Side-chain replacements in a minibinder for a Leptospirillum cyclotransferase

The target was a glutathione-specific gamma-glutamylcyclotransferase from Leptospirillum, or possibly one domain of it. The site consisted mostly of loops, together with one face of a helix.

Target sequence: MAWIFTYNELMWDFPYAHQMRKKALLEEHHRSFNYLMTDRWGTPSTPSPGLGFETSGDCRGYAYLVPEEEEDDVLENLEKIHGEHFLLKESSIIVDNQSSEEAFFFLSNRSHPDYIGKLVPQEIVKIAQQGAGPCGTGTDWLIYLYEKFLEIGISDLATDAVMSALRWHGIGGDTGHAHGS

Starting binder, 67 residues: MPDPDLWTYADLLFRYAQVGREHGYTDEELRRLRALLVAFRELEDAGRDASAVRQAILEELERVARR

Modelled complex:
């Protein structure tokens, strides 16, 4: 049996066999738009901000319990999907606010050329406004993420801050500063 | 508007994305610009002078924008 902690699209689009899906807390980590996504909602020439993972803070997401006989195949496939942008890690998670379990998760690879580090929400929105790929624009991607987080009951500081900036500065509004009419 | 000689990594990255949106990049341009952007960020993170790399990025971006 292996727990896999997810914080990205895998929270609602986990395509592998699993026995359980539970809300979970991974301490000392947080979501961040910290790399350039060059596929789906981006291309190498018109990249979009990708949703990655950083140390510090706390992150609430979903953990999936995978049967022992499926563990190696699932992890191999997840490593392929995440590619060199991420590193496979292990840490303790708190499942259902009750029990501590060891879980696998994917941390952003700071050494990857597409890693961009911490930009402020207004800068993320500006990059997303230039982003475009076969699935849609960078702004389509940010809205899609935010709407999915709402549907699955996840509140996240990074996605909320970026959406607020998008509403106030880009397509939807001004920056996160005090606003005029 | 900030002086381009003072642009941060975020300023350069935004201009890179803007030029890519408006003009596209050849494979050679993409490799060169991405390598320069990585080098710039690494120098800034190390607290080292990145001004020569900034200039190289700005010159390449201008060259792409004018073709």
């Amino acid at each position: 049996m292996a727990w896999i902690f997810t914080y990205n699209e895998l929270m609602w689009d986990f395509p592998y066999a699993h026995q359980m899906r539970k809300k979970a807390l991974l301490e000392e980590h947080h979501r961040s738009f910290n790399y350039l996504m060059t596929d789906r909602w981006g291309t190498p020439s018109t990249p979009s901000p990708g949703l990655g993972f950083e140390t510090s803070g706390d992150c609430r997401g979903y953990a999936y319990l995978v049967p022992e006989e499926e563990e190696d195949d699932v992890l191999e496939n997840l490593e392929k999907i995440h590619g060199e942008h991420f590193l496979l890690k292990e840490s303790s998670i708190i499942v259902d606010n009750q029990s501590s379990e060891e879980a696998f998760f994917f941390l952003s690879n700071r050494s990857h050329p597409d890693y961009i580090g911490k930009l402020v929400p207004q800068e993320i929105v500006k990059i997303a406004q230039q982003g475009a790929g076969p699935c849609g624009t960078g702004t389509d991607w940010l809205i899609y993420l935010y709407e999915k987080f709402l549907e699955i009951g996840i509140s996240d500081l990074a996605t909320d801050a970026v959406m607020s900036a998008l509403r106030w500065h880009g397509i939807g509004g001004d920056t996160g500063h005090a606003h005029g009419s | 508007m900030p002086d381009p000689d003072l642009w941060t990594y975020a300023d350069l990255l935004f201009r890179y994305a803007q030029v890519g949106r408006e003009h596209g990049y050849t494979d050679e341009e993409l490799r060169r610009l991405r390598a320069l952007l990585v080098a710039f960020r690494e120098l800034e993170d190390a607290g080292r002078d990145a001004s020569a790399v900034r200039q190289a990025i700005l010159e390449e971006l201008e060259r792409v924008a004018r073709r």

Nothing was measured: every structure and every verdict on binding came from prediction.

In the starting model, the binder's first helix lay against target Ile116 and the helical residues Glu123, Lys126, Ile127 and Gln130. Its second helix followed the target loop from Pro113 to Ile116, and the region joining the two helices met target Pro44, Ser45 and Thr46. Each mutant was made from and compared with the template, meaning the best design so far, initially the starting binder.

The first mutant was L13A/R34Q. Binder Leu13 had rested on target Ile116 and Ile127, while binder Arg34 formed a salt bridge with target Asp114 and a hydrogen bond to the Pro113 backbone. The pair was predicted to be highly deleterious, and the binder could not be placed reliably. Alanine offers less hydrophobic surface and glutamine has no charge, so either replacement could have been responsible.

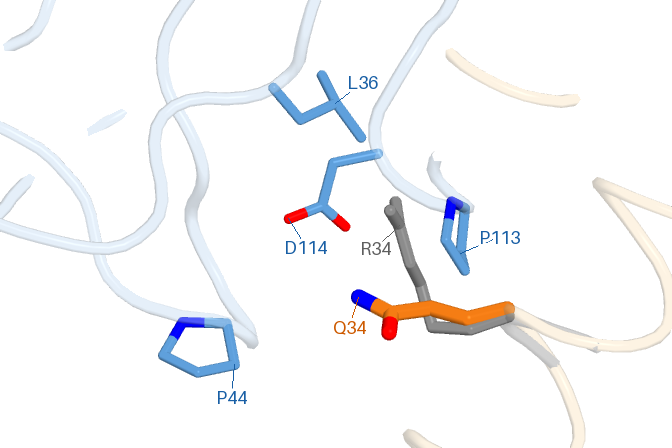
R34Q is overlaid on the template's pose near target Leu36, Pro44, Pro113 and Asp114, with the old side chain gray, the new one orange and target residues blue. The close-ups each come from a single predicted structure, whose polar contacts are dashed; only those that persist from model to model count as bonds in the text.

A10N replaced a first-helix alanine that sat against target Glu123. This mutant was predicted to bind far worse, and no dependable arrangement emerged. Asparagine is larger and less suited to helices, so it may have crowded a close approach or weakened the helix.

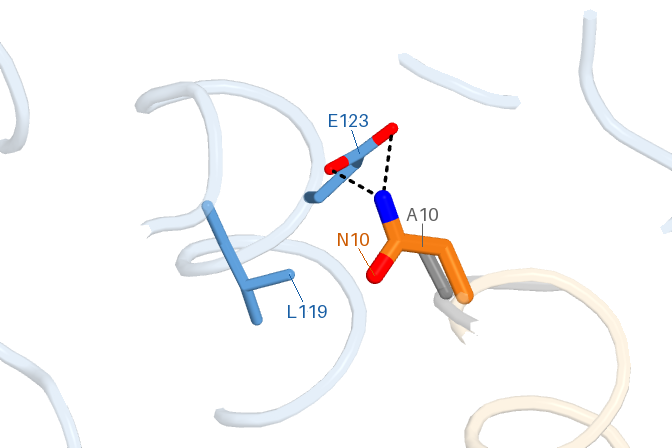
A10N is shown with target Leu119 and Glu123.

Further along that helix, R21M changed an arginine that touched target Thr46 and Gln130. The replacement was predicted to diminish binding sharply and left the binder's position uncertain. Methionine keeps much of arginine's length but cannot donate side-chain hydrogen bonds, which probably made it a poor match for these polar neighbors.

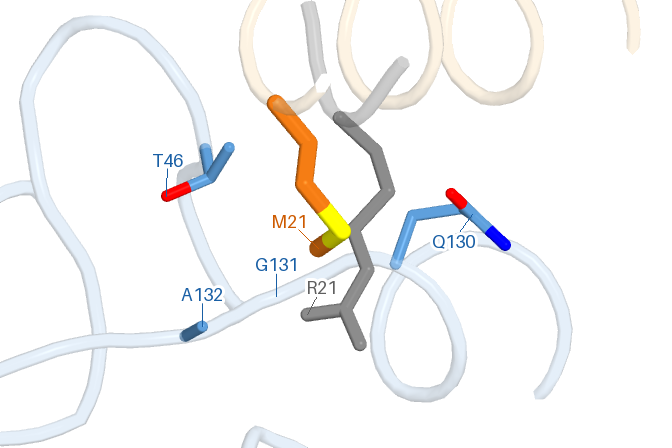
R21M is shown with target Thr46, Gln130, Gly131 and Ala132.

R34L/V38T altered two second-helix residues, the arginine paired with target Asp114 and a valine resting on target Pro113. By the score it was far inferior, and it gave no trustworthy complex. Leucine cannot form a salt bridge, and threonine brings a hydroxyl to a nonpolar contact, but their effects were not separated.

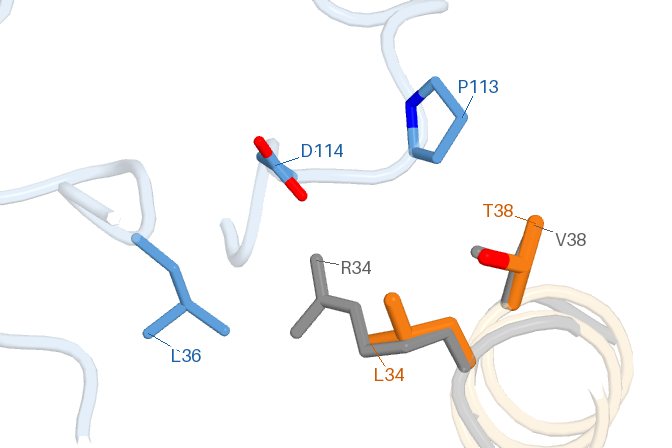
R34L/V38T is overlaid on the template's pose beside target Leu36, Pro113 and Asp114.

L13P/G20L replaced the leucine lying on target Ile116 and Ile127, along with a first-helix glycine that only grazed target Ser45 and Thr46. It was predicted to be severely damaging, with no reliable placement. Proline tends to break helices, and leucine may not have fitted in the space left by glycine.

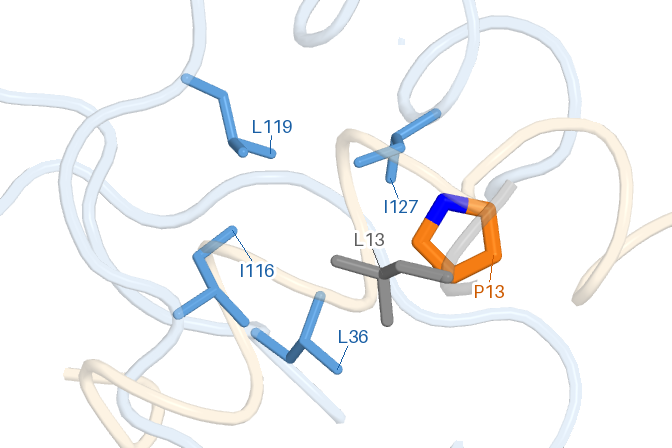
L13P is overlaid on the template's pose among target Leu36, Ile116, Leu119 and Ile127.

L13H changed that same leucine, the partner of the two target isoleucines, on its own. The mutant was predicted to bind worse. Histidine kept target Ile127 but traded Ile116 for Leu36 and Pro47. Elsewhere, binder Asp11 gained a salt bridge to target Lys126, while binder Tyr25 and Arg34 lost their hydrogen bonds to target Ser45 and Pro113. A polar ring probably suited this hydrophobic patch less well and shifted the interface.

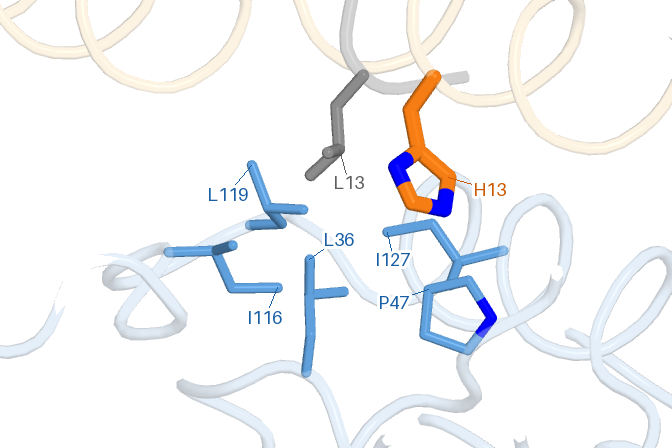
L13H is shown with target Leu36, Pro47, Ile116, Leu119 and Ile127.

Y9K replaced a first-helix tyrosine that leaned on target Ile116. It was predicted to be strongly deleterious, and the model did not settle on a convincing complex. A flexible, charged lysine was probably a poor substitute for a broad ring covering a nonpolar side chain.

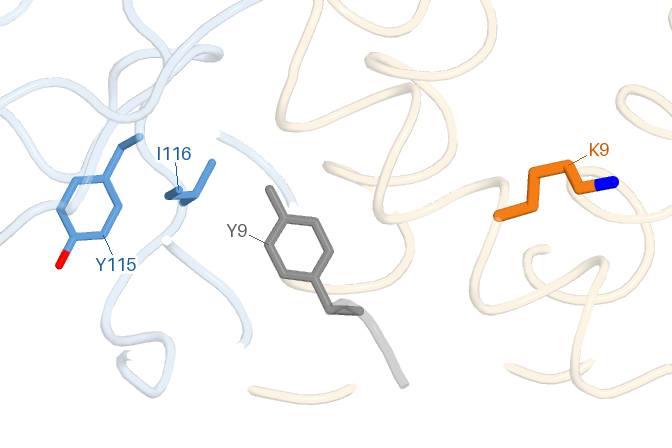
Y9K is overlaid on the template's pose near target Tyr115 and Ile116.

R21Q put an amide in place of the arginine that contacted target Thr46 and Gln130. This mutant was inferior by the score. Glutamine only brushed those residues, and among other shifts, binder Leu13 left target Ile116 and binder Tyr25 lost its hydrogen bond to target Ser45. Polarity alone was apparently not enough at this position.

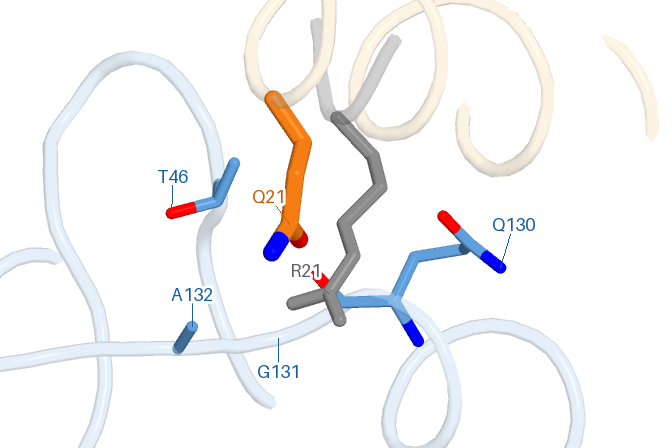
R21Q is shown with target Thr46, Gln130, Gly131 and Ala132.

Y16S shortened a first-helix tyrosine that made only glancing contact with target Pro44 and Pro47. Binding was predicted to diminish greatly, and the binder's placement became unreliable. Such light contacts did not explain the loss, although the ring may have supported the binder's own fold.

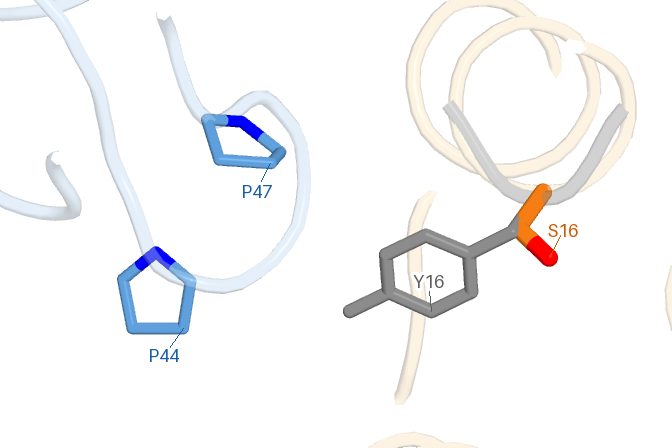
Y16S is overlaid on the template's pose beside target Pro44 and Pro47.

R34M changed only the arginine that bonded to target Asp114 and the Pro113 backbone. It was predicted to be very damaging and yielded no credible arrangement. Because methionine is long but uncharged, the result suggested that this position depended on charge or hydrogen bonding more than on reach.

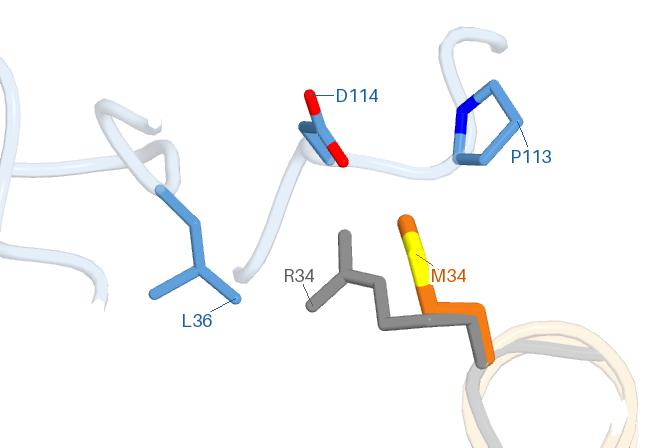
R34M is overlaid on the template's pose near target Leu36, Pro113 and Asp114.

L30T/R41L altered the second helix, where Leu30 touched target Pro44, and Arg41 lay against target Tyr115 and Ile116 and hydrogen-bonded to the Tyr115 backbone. The mutant was predicted to bind much worse. Threonine scarcely reached Pro44, leucine kept only Ile116, and contacts shifted elsewhere too. Loosening the hold on either target loop could have caused the decline.

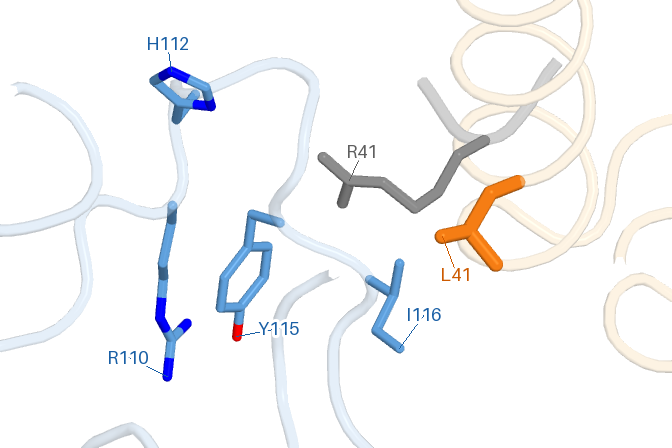
R41L is shown with target Arg110, His112, Tyr115 and Ile116.

R21N exchanged the arginine beside target Thr46 and Gln130 for a short amide. It was predicted to be beneficial, and this mutant succeeded the starting binder as the template. Asparagine stayed against Thr46 and formed a hydrogen bond to Gln130. Taken with the methionine and glutamine results, this suggested that the position favored a polar group at a particular distance from the helix. Glutamine carries the same amide only one carbon further out.

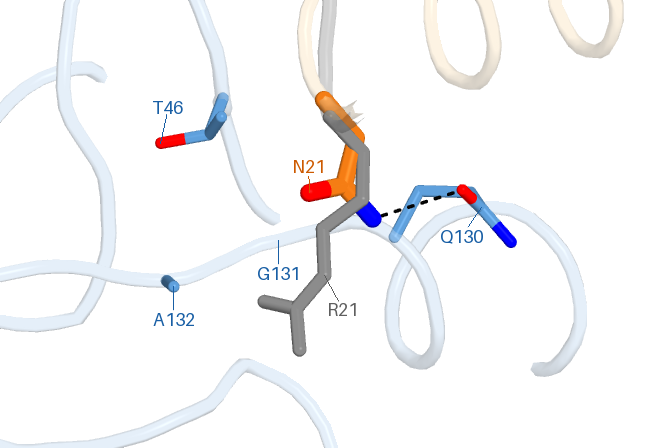
R21N is shown with target Thr46, Gln130, Gly131 and Ala132.

A17V enlarged a first-helix alanine that touched target Gln130. The replacement was predicted to boost binding and was carried forward with R21N. Valine retained Gln130 and also reached target Ile127, so its extra methyl groups probably filled spare room over the hydrophobic patch.

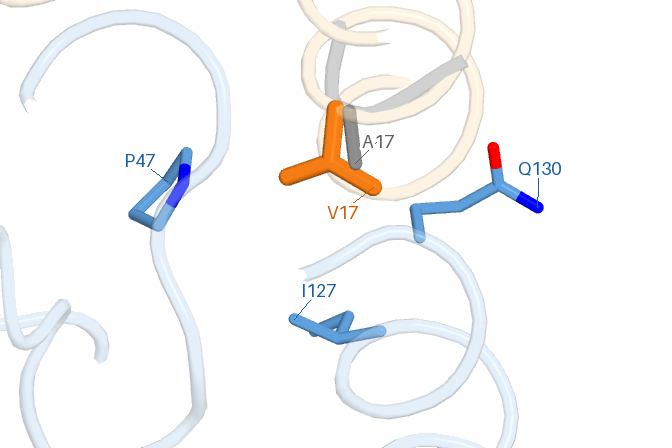
A17V is shown with target Pro47, Ile127 and Gln130.

Y9L/F14M replaced two aromatic residues on the first helix. In this template, binder Tyr9 contacted target Ile116 and Leu119 and hydrogen-bonded to the Ile116 backbone, while binder Phe14 lay on target Lys126 and Gln130. The mutant was far inferior by the score. Leucine kept only the packing against Ile116, methionine met target Glu123 and Lys126, and binder Val17 lost target Ile127. Losing the tyrosine was a plausible cause, given Y9K, but methionine may also have contributed.

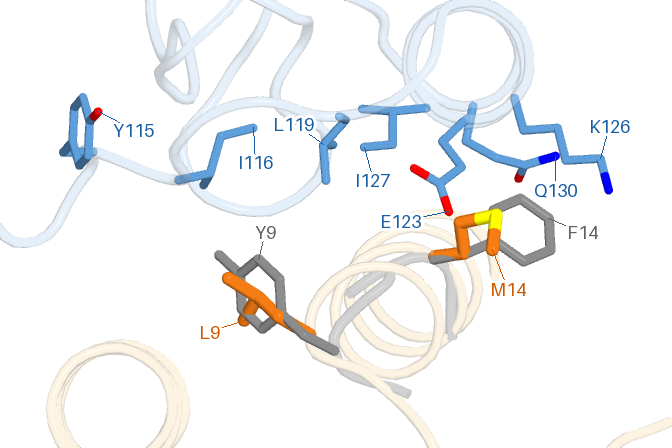
Y9L/F14M is shown with target Tyr115, Ile116, Leu119, Glu123, Lys126, Ile127 and Gln130.

Y9F/R34M took the hydroxyl from the tyrosine bonded to target Ile116. It also replaced binder Arg34, which now touched target Leu36, bonded to the Pro44 backbone and still paired with Asp114. The combination was predicted to be highly deleterious, and its position on the target was unresolved. R34M alone had been very damaging in the earlier prediction, so little could be concluded about phenylalanine.

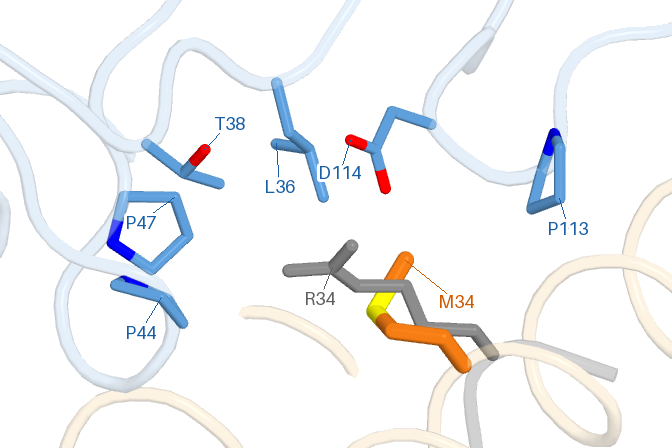
R34M is shown with target Leu36, Thr38, Pro44, Pro47, Pro113 and Asp114.

F14I/R34K replaced the phenylalanine on target Lys126 and Gln130 and the arginine paired with target Asp114. It was predicted to be advantageous, and both replacements joined the template. Isoleucine lay against target Glu123 and Lys126, lysine kept the salt bridge and touched target Pro113, and binder Val17 gained target Pro47. Lysine preserved the positive charge that glutamine, leucine and methionine had removed, which probably explained why it was accommodated. Neither replacement was tried alone, so the gain could be credited only to the pair.

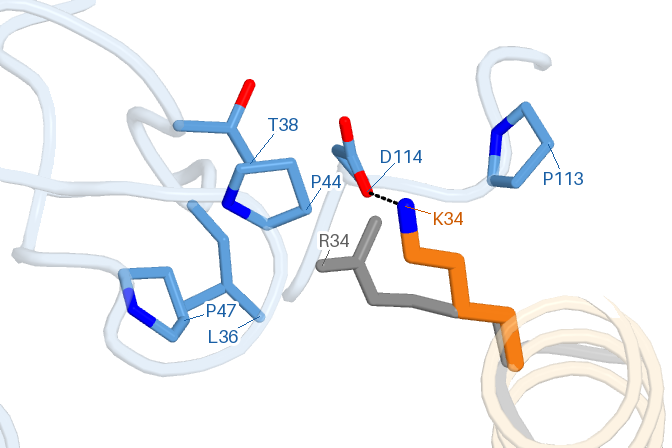
R34K is shown with target Leu36, Thr38, Pro44, Pro47, Pro113 and Asp114.

G20Q added a side chain where binder glycine had just skimmed target Ser45 and Thr46. The mutant was predicted to bind far worse. Glutamine touched Ser45 and hydrogen-bonded to the target Pro44 backbone, but binder Val17 lost target Ile127, binder Gln18 lost target Gln130, and binder Asn21 lost its bond to the Gln130 backbone. The added bulk may have levered the first helix away from the target helix, costing more than the new hydrogen bond supplied.

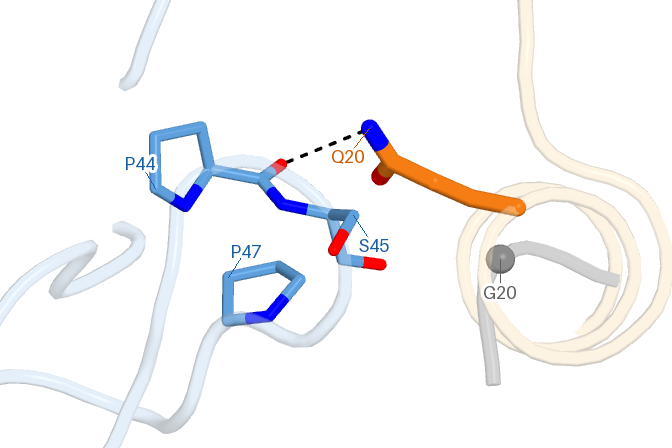
G20Q is shown with target Pro44, Ser45 and Pro47.

The best design overall was F14I/A17V/R21N/R34K. It was predicted to bind far better than the starting binder, and its interface was modelled with confidence.

Final sequence: MPDPDLWTYADLLIRYVQVGNEHGYTDEELRRLKALLVAFRELEDAGRDASAVRQAILEELERVARR

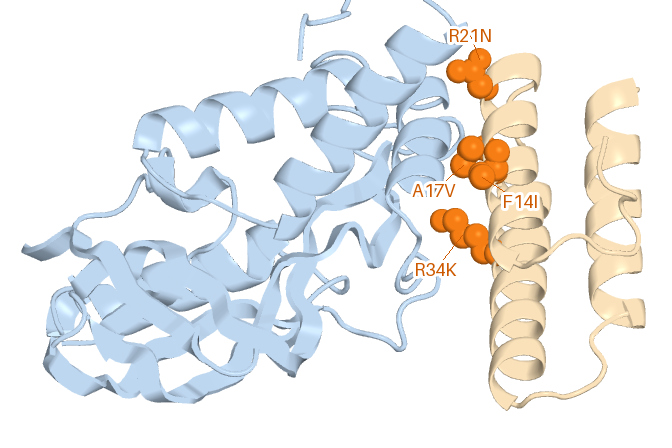
The final complex is shown with the target pale blue, the binder pale orange and the side chains of F14I/A17V/R21N/R34K as orange spheres.

For this target, the predictions favored a first helix with a largely hydrophobic face. Binder Tyr9, Leu13 and Val17 covered target Ile116, Leu119 and Ile127, while a small Ala10 and a nonpolar Ile14 lay along target Glu123 and Lys126. Near target Thr46 and Gln130, the short amide of binder Asn21 did best, with binder Gln18 also touching Gln130. Binder Tyr25 and Leu30 held target Ser45 and Pro44. On the second helix, the predictions favored a positive side chain at position 34 facing target Asp114, and the best design kept Val38 on target Pro113 and Arg41 bonded to the target Tyr115 backbone, although those two were changed only in pairs.

The predictions argued against an uncharged residue at binder position 34, lysine at 9, asparagine at 10, histidine at 13, and methionine or glutamine at 21. They also favored keeping Tyr16 large and Gly20 small, even though both hardly met the target.